# Designing a minibinder for mitochondrial GTPase Era

The target is vertebrate mitochondrial GTPase Era, or possibly a single domain of it.

Target sequence: MVRFGYKKYLLKQAQPGPWEYHSEVLTSQSPQEICANLIRARLLEHLPHEVPYLVTQKTVLWEEGPAGELQIVQNLEVPKERYVKMLIGHHGQVVSKIATEAGYDLMNAFLCDVQLKLSVQLKE

Starting binder sequence: SKIEELEKRLSELSFLLKALEIFIEKIDSGDKKDKYVFIADDQVFKADELREVYPEYKEEYEKAEEELEEEEEEQQ

Co-folded model of the target and the binder:
């Protein structure tokens, strides 16, 4: 996708002033909540409707890398082994696609380079 | 350039090694009934595989570091 220049231009024109951010902070989601919601949106695209709501997300790593990229490891906890298999898919195809798509969603939301890795954990 | 490629791979390996260290520690200190699956380099790693793959990636990181130092010295 070659839309970086177009997106940068739109963001430059749409940036509100600092006073607008202050008034919205009381209702804004944290970056970790934004991350969890963007990942859930991609889970909803690839899994049966009820499964994404059974996934508990835990942030394992949230750090700035040496080039200023945001490095995120998110653990997806599921209650049954069959959900682990659905989430991973054949050769990890499903979870890899979710990580790639959510990574791009995060780059768009945070306006920086993002490296996202997902892990899947059976809990119970 | 070779330097840019090595720097990019070192960043990727550094992030991967940090993630692996965290999961290995969680498995060592946690309930062994928990099963972790981790995705890196288009591969799926199970919890019992992480200790085997960590030294392989660590060695790759160290070799890439040595290659970067050699390339930087040659381009002074």
């Amino acid at each position: 996708m070659v839309r970086f220049g177009y997106k940068k231009y739109l963001l430059k024109q749409a940036q509100p002033g600092p006073w607008e951010y202050h008034s919205e902070v009381l209702t804004s989601q944290s970056p970790q909540e934004i991350c969890a919601n963007l990942i859930r949106a991609r889970l909803l695209e690839h899994l049966p409707h009820e499964v994404p709501y059974l996934v508990t997300q835990k942030t394992v790593l949230w750090e700035e890398g040496p080039a200023g990229e945001l490095q995120i490891v998110q653990n997806l906890e599921v209650p049954k082994e069959r959900y682990v298999k659905m989430l991973i898919g054949h050769h990890g195809q499903v979870v890899s696609k979710i990580a790639t798509e959510a990574g791009y969603d995060l780059m768009n939301a945070f306006l920086c380079d993002v490296q996202l890795k997902l892990s899947v954990q059976l809990k119970e | 350039s070779k330097i840019e490629e090595l720097e990019k791979r070192l960043s990727e390996l550094s992030f991967l090694l940090k993630a692996l260290e965290i999961f290995i520690e969680k498995i060592d200190s946690g309930d062994k009934k928990d099963k972790y699956v981790f995705i890196a380099d288009d591969q799926v790693f199970k919890a019992d595989e992480l200790r085997e793959v960590y030294p392989e990636y660590k060695e790759e990181y160290e070799k890439a570091e040595e290659e970067l130092e050699e390339e930087e010295e040659e381009q002074q």

Every structure here is computed, and every gain, loss or tie is an estimate rather than a measurement.

Round 1. The binder receives two mutations, E12F in its first helix and I39L in its first strand. E12 only grazes the target's Q115, while I39 rests against V95 in a target helix. The variant comes out behind in the prediction. F12 makes just glancing contact with Q115 and K117, and L39 lies against S96 instead of V95. Giving up a hydrophobic partner may be the cost, though either mutation could be responsible. The starting design remains the parent sequence.

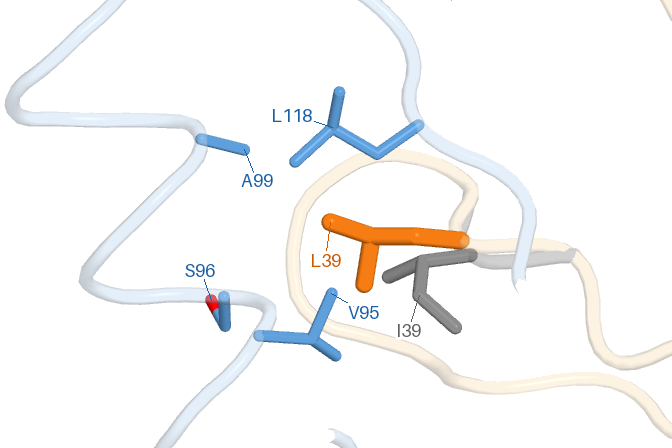
I39L near the target's V95, S96, A99 and L118, with the old side chain in gray, the new one in orange and target residues in blue. Only one of the repeated predictions is pictured each time, with dashes for its possible hydrogen bonds; only those that persist from model to model count as bonds in the text.

Round 2. V53A trims a side chain in the binder's second helix that has no lasting contact with the target. The prediction is essentially unchanged. A53 does not engage the target either, which probably explains the tie, and the mutation is not kept.

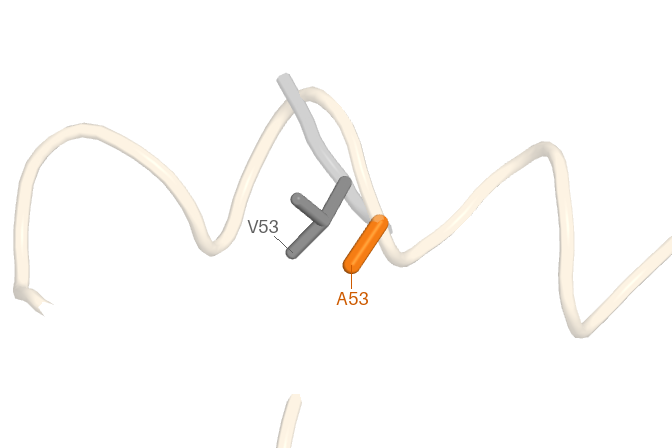
V53A, with no target residue near enough to be drawn.

Round 3. K18R and Y36L arrive together. On the binder's first helix, K18 forms a salt bridge with the target's E63 and a hydrogen bond with Q71; on its first strand, Y36 leans on Q121 and hydrogen-bonds to it. This variant is expected to be a stronger binder. R18 keeps the salt bridge and trades the Q71 bond for contact with L61, while L36 stays against Q121 without a hydrogen bond. Arginine's longer reach may let it serve both a charged and a nonpolar partner, but the credit cannot be divided. Both mutations enter the parent sequence.

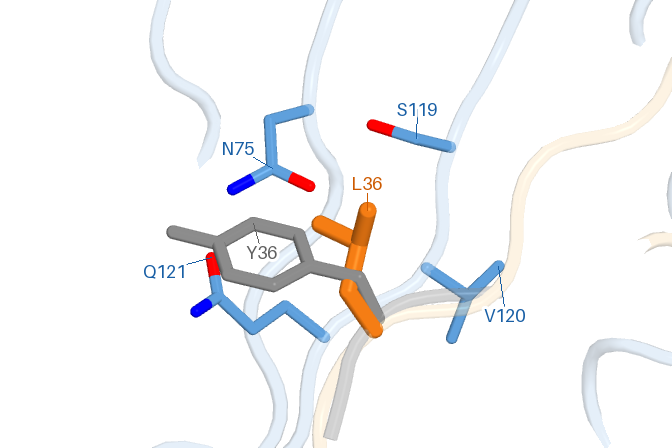
Y36L beside the target's N75, S119, V120 and Q121.

Round 4. A19N puts a larger, polar side chain into the binder's first helix, where alanine just brushes the target's V73. The design falls far behind in the prediction, and the model can no longer place it reliably on the target. A likely reading is that the helix lies too close to this nonpolar patch to admit an amide. A19 stays.

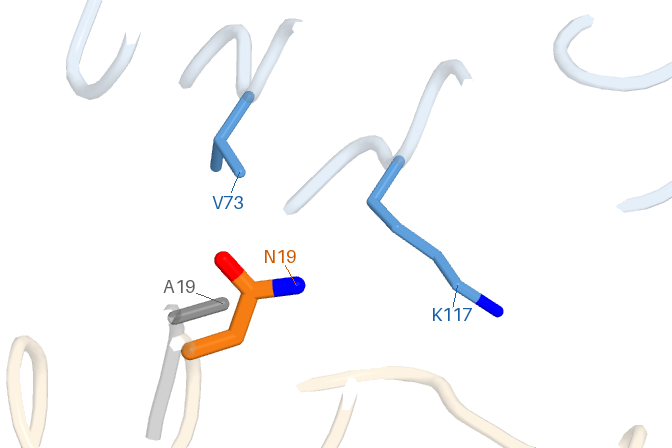
A19N with the target's V73 and K117.

Round 5. F15N is paired with V37M. The binder's F15 lies across Q71, I72, V73, Q115 and K117 on the target's strands, while V37 touches I88 and shares a backbone hydrogen bond with V120. A much weaker binder is predicted, with no trustworthy arrangement of the complex. Asparagine could hardly cover the surface that the phenyl ring does, making F15N a natural suspect, although V37M may contribute. Neither is kept.

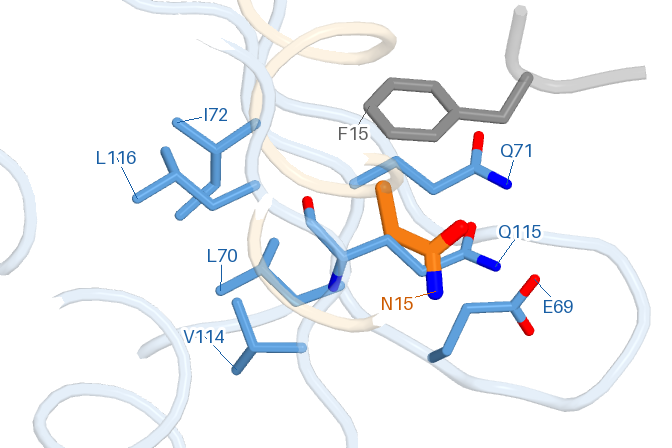
F15N overlaid on the parent's pose, near target residues including Q71, I72 and Q115.

Round 6. The mutations are F23T, in the binder's first helix, and V44Q, in its second strand. F23 sits against the target's V60, V73 and S119, and V44 skims I88, H91 and G92. The pair comes out far behind in the prediction. T23 has no steady partner, and Q44 skims the same residues as before. The binder's K26 picks up V60, but S11 loses its hydrogen bond to the target's E69 and F38 loses contact with K117. Polar groups may suit these largely nonpolar spots poorly, though the blame could lie with either. The parent sequence stands.

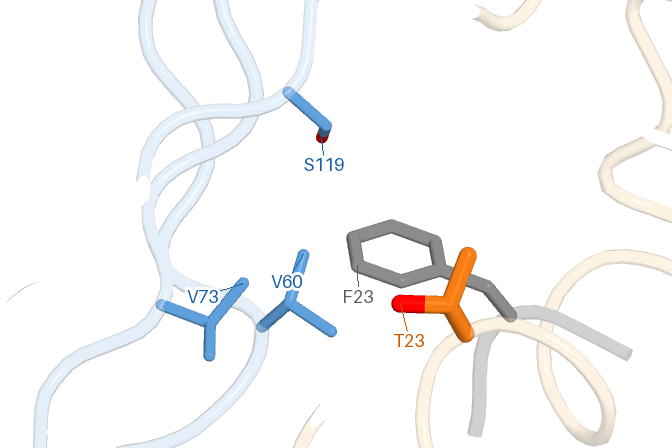
F23T facing the target's V60, V73 and S119.

Round 7. F15D, on its own, swaps the binder ring that spans the target's Q71, I72, V73, Q115 and K117 for a short acid. It is expected to be a far weaker binder, and its position on the target becomes uncertain. Even with the positive K117 nearby, a charge appears to be no substitute for broad nonpolar contact. F15 is retained, and its loss could be enough to explain round 5.

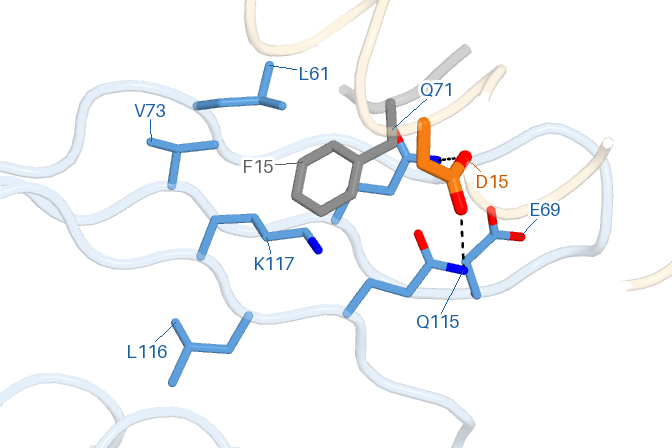
F15D among target residues including L61, Q71, V73, Q115 and K117.

Round 8. F38Q changes a residue in the binder's first strand that lies against the target's K117. Predicted binding drops sharply, and no dependable complex emerges. Lysine has a long hydrocarbon stem beneath its charge, and a phenyl ring probably covers it better than a flexible amide can. The parent sequence keeps F38.

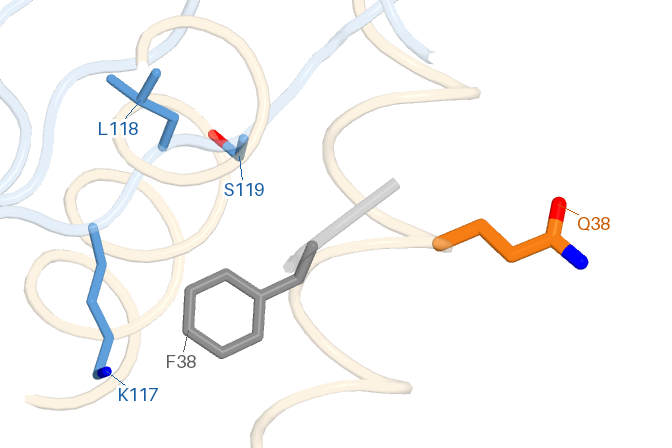
F38Q placed on the parent's pose, next to the target's K117, L118 and S119.

Round 9. R18I is combined with I39Q. The binder's R18 contacts the target's L61 and pairs with E63, while I39 touches V95 and makes a backbone hydrogen bond with L118. The prediction puts this variant well behind, without settling on a binding mode. Isoleucine cannot form the salt bridge, and glutamine would bring a polar group up to V95. Either could be costly, and both are discarded.

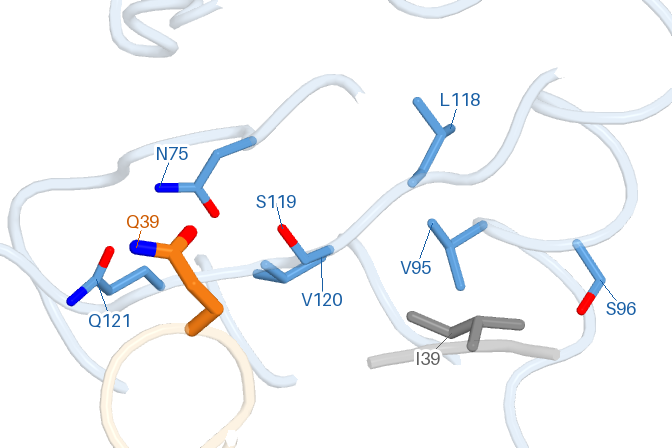
I39Q superimposed on the parent's pose, with target residues including V95, S96 and L118.

Round 10. L16I moves a branch point in a side chain of the binder's first helix that contacts the target's K117. The variant comes out ahead in the prediction. I16 still touches K117, and that lysine now also forms a salt bridge with the binder's E12 and meets A40. The altered shape may let K117 settle more snugly between helix and strand. L16I joins the parent sequence.

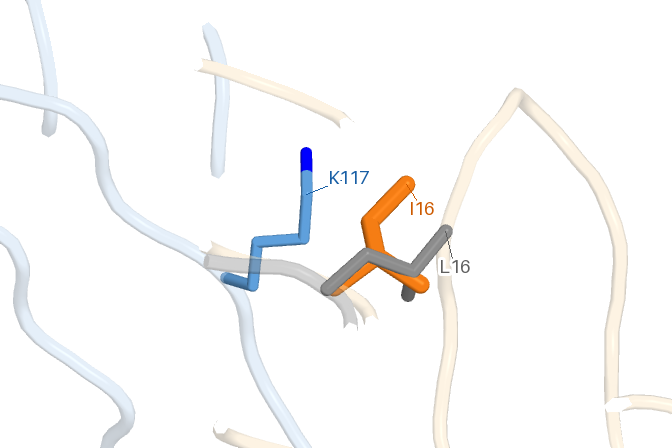
L16I alongside the target's K117.

Round 11. K33S shortens a binder loop residue with no persistent target contact. Predicted binding stays about level. S33 makes only a fleeting approach to the target's Q121, so this side chain seems to matter little. The mutation is left out.

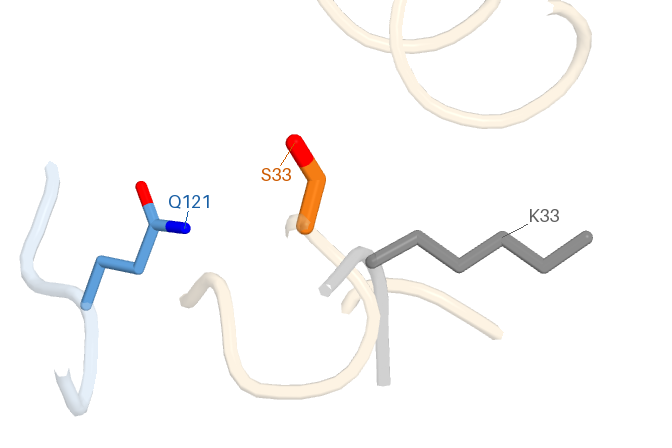
K33S near the target's Q121.

Round 12. One position earlier in the binder loop comes K32L, at a residue whose backbone hydrogen-bonds to the target's Q121. The result is expected to be a much weaker binder, one the model cannot dock with any certainty. The contacts do not explain this, since leucine has the same backbone groups. A change in the loop's preferred shape is one possibility. K32 remains.

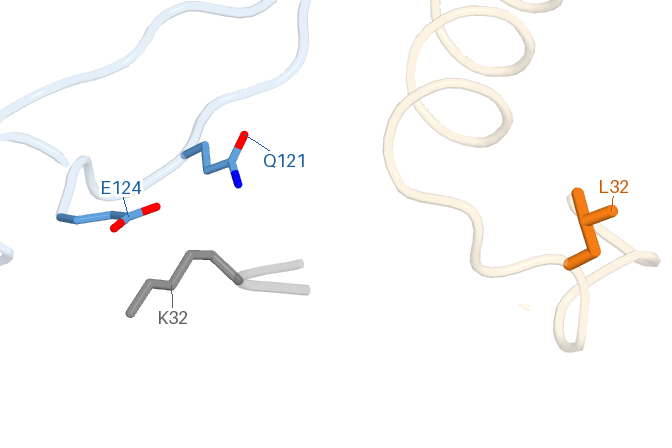
K32L set onto the parent's pose, with the target's Q121 and E124.

Round 13. F38Y adds a hydroxyl to the binder ring that rests on the target's K117. Small as the change is, the design lands far behind in the prediction and has no reliable placement. Taken with F38Q, this suggests that an aromatic ring is not enough and that the site dislikes a polar tip, whether against the target or within the binder's own fold. Phenylalanine stays.

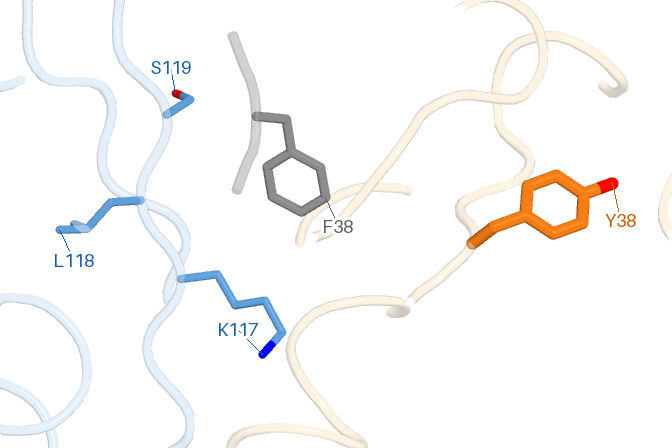
F38Y laid over the parent's pose, beside the target's K117, L118 and S119.

Round 14. F23V replaces the binder ring that meets the target's V60, V73 and S119 with a small nonpolar side chain. The prediction is roughly a tie. V23 only grazes V73, but the binder's F15, K26 and L36 gain contacts with L116, V60 and S119, respectively. Meanwhile the S11 bond to E69 and the E12 salt bridge with K117 disappear. These shifts may cancel out, which suggests that losing the ring was not the whole problem in round 6. The parent sequence is unchanged.

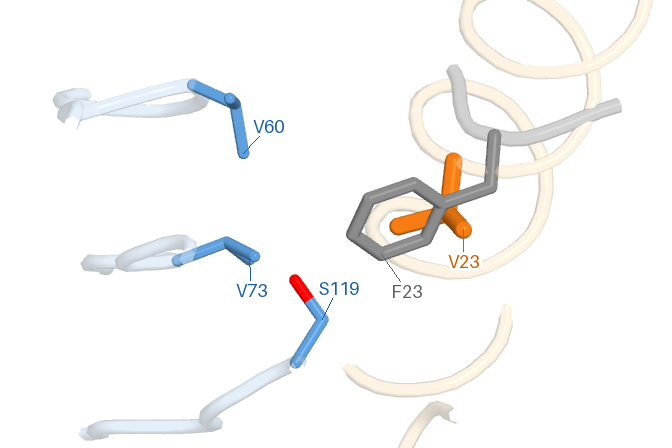
F23V opposite the target's V60, V73 and S119.

Round 15. A19R introduces a long, charged side chain where the binder's alanine lightly touches the target's L61 and V73. A far weaker binder is expected, and the model finds no convincing fit. As with asparagine, there is probably too little room and too nonpolar a setting. The mutation is dropped.

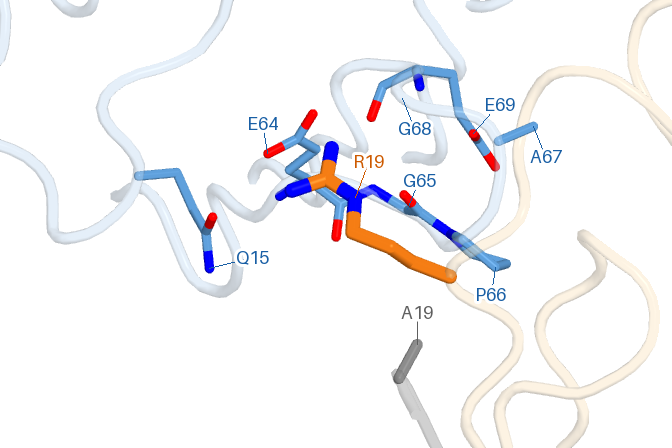
A19R mapped onto the parent's pose, with target residues including E64, P66 and E69.

Round 16. S11G and A19K both alter the binder's first helix. S11 hydrogen-bonds to the target's E69 and Q115, and A19 sits just within reach of L61 and V73. The variant trails by a wide margin in the prediction, with its placement unresolved. Glycine removes the hydroxyl and tends to loosen helices, but the other results at position 19 suggest that lysine alone could account for the loss. Neither mutation goes forward.

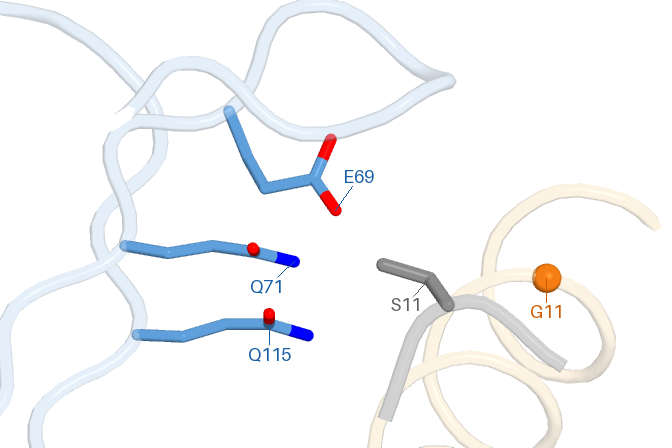
S11G shown on the parent's pose, near the target's E69, Q71 and Q115.

Round 17. V37W comes with D42Q. The binder's V37 contacts the target's I88 and bonds to V120 through the backbone, while D42, in a loop, has marginal contact with H91 and S96. This pair is predicted to bind much more weakly, and the modelled complex is unreliable. Tryptophan may be too bulky, or the loop may depend on its aspartate; the round cannot tell these apart. The parent sequence carries on.

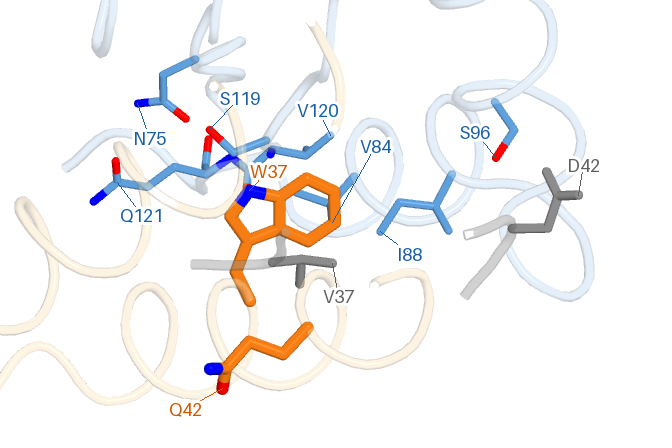
V37W and D42Q overlaid on the parent's pose, with target residues including V84, I88, S96 and V120.

Round 18. V37Y enlarges the same binder residue, the valine that meets the target's I88 and pairs with the backbone of V120. The variant is expected to be a stronger binder. Y37 preserves the backbone bond and lies against V84, I88 and V120, and the binder's V44 now rests firmly on I88. The flat ring seems to fill a hydrophobic space that valine left partly empty, so added size alone is unlikely to explain rounds 5 and 17. V37Y is kept.

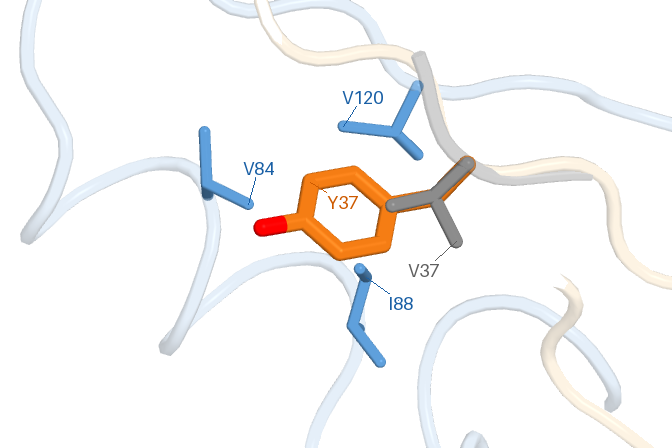
V37Y with the target's V84, I88 and V120.

The best design carries L16I, K18R, Y36L and V37Y. It comes out far ahead of the start in the prediction, with a confidently modelled interface.

Final binder sequence: SKIEELEKRLSELSFILRALEIFIEKIDSGDKKDKLYFIADDQVFKADELREVYPEYKEEYEKAEEELEEEEEEQQ

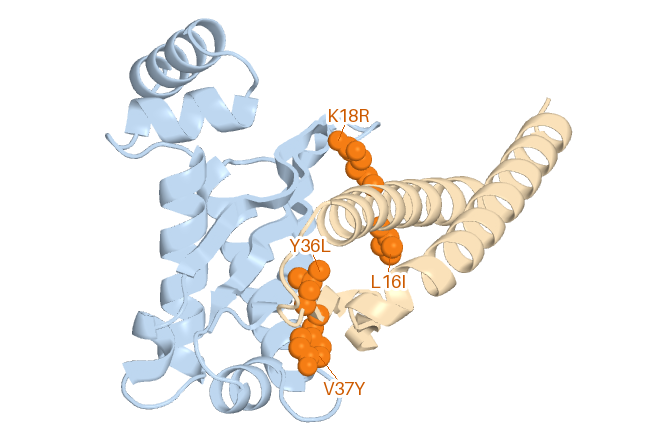
The final complex, with the target in pale blue, the binder in pale orange and the side chains that differ from the start as orange spheres.

The predictions favor a binder that lays a helix across the target's strands and runs a strand alongside L118 to L122. On the helix, they favor a broad nonpolar ring at position 15 and a tiny residue at 19, near the target's V73. Around the target's K117, they favor isoleucine at 16 and phenylalanine at 38, with E12 supplying an opposite charge. Arginine at 18 bridges to E63 and S11 adds hydrogen bonds, though neither was tested alone.

Along the binder's strand and the loop before it, K35, Y37 and I39 make backbone bonds to the target's L122, V120 and L118, and K35 also pairs with E81. Tyrosine at 37 suits the hydrophobic patch of V84, I88 and V120, while I39 covers V95. Position 23 tolerates a smaller nonpolar residue, and the changes tried at 33 and 53 make little difference.

The changes to avoid, according to the predictions, are short polar residues at 15, larger polar or charged ones at 19, polar tips at 38, and leucine in place of K32.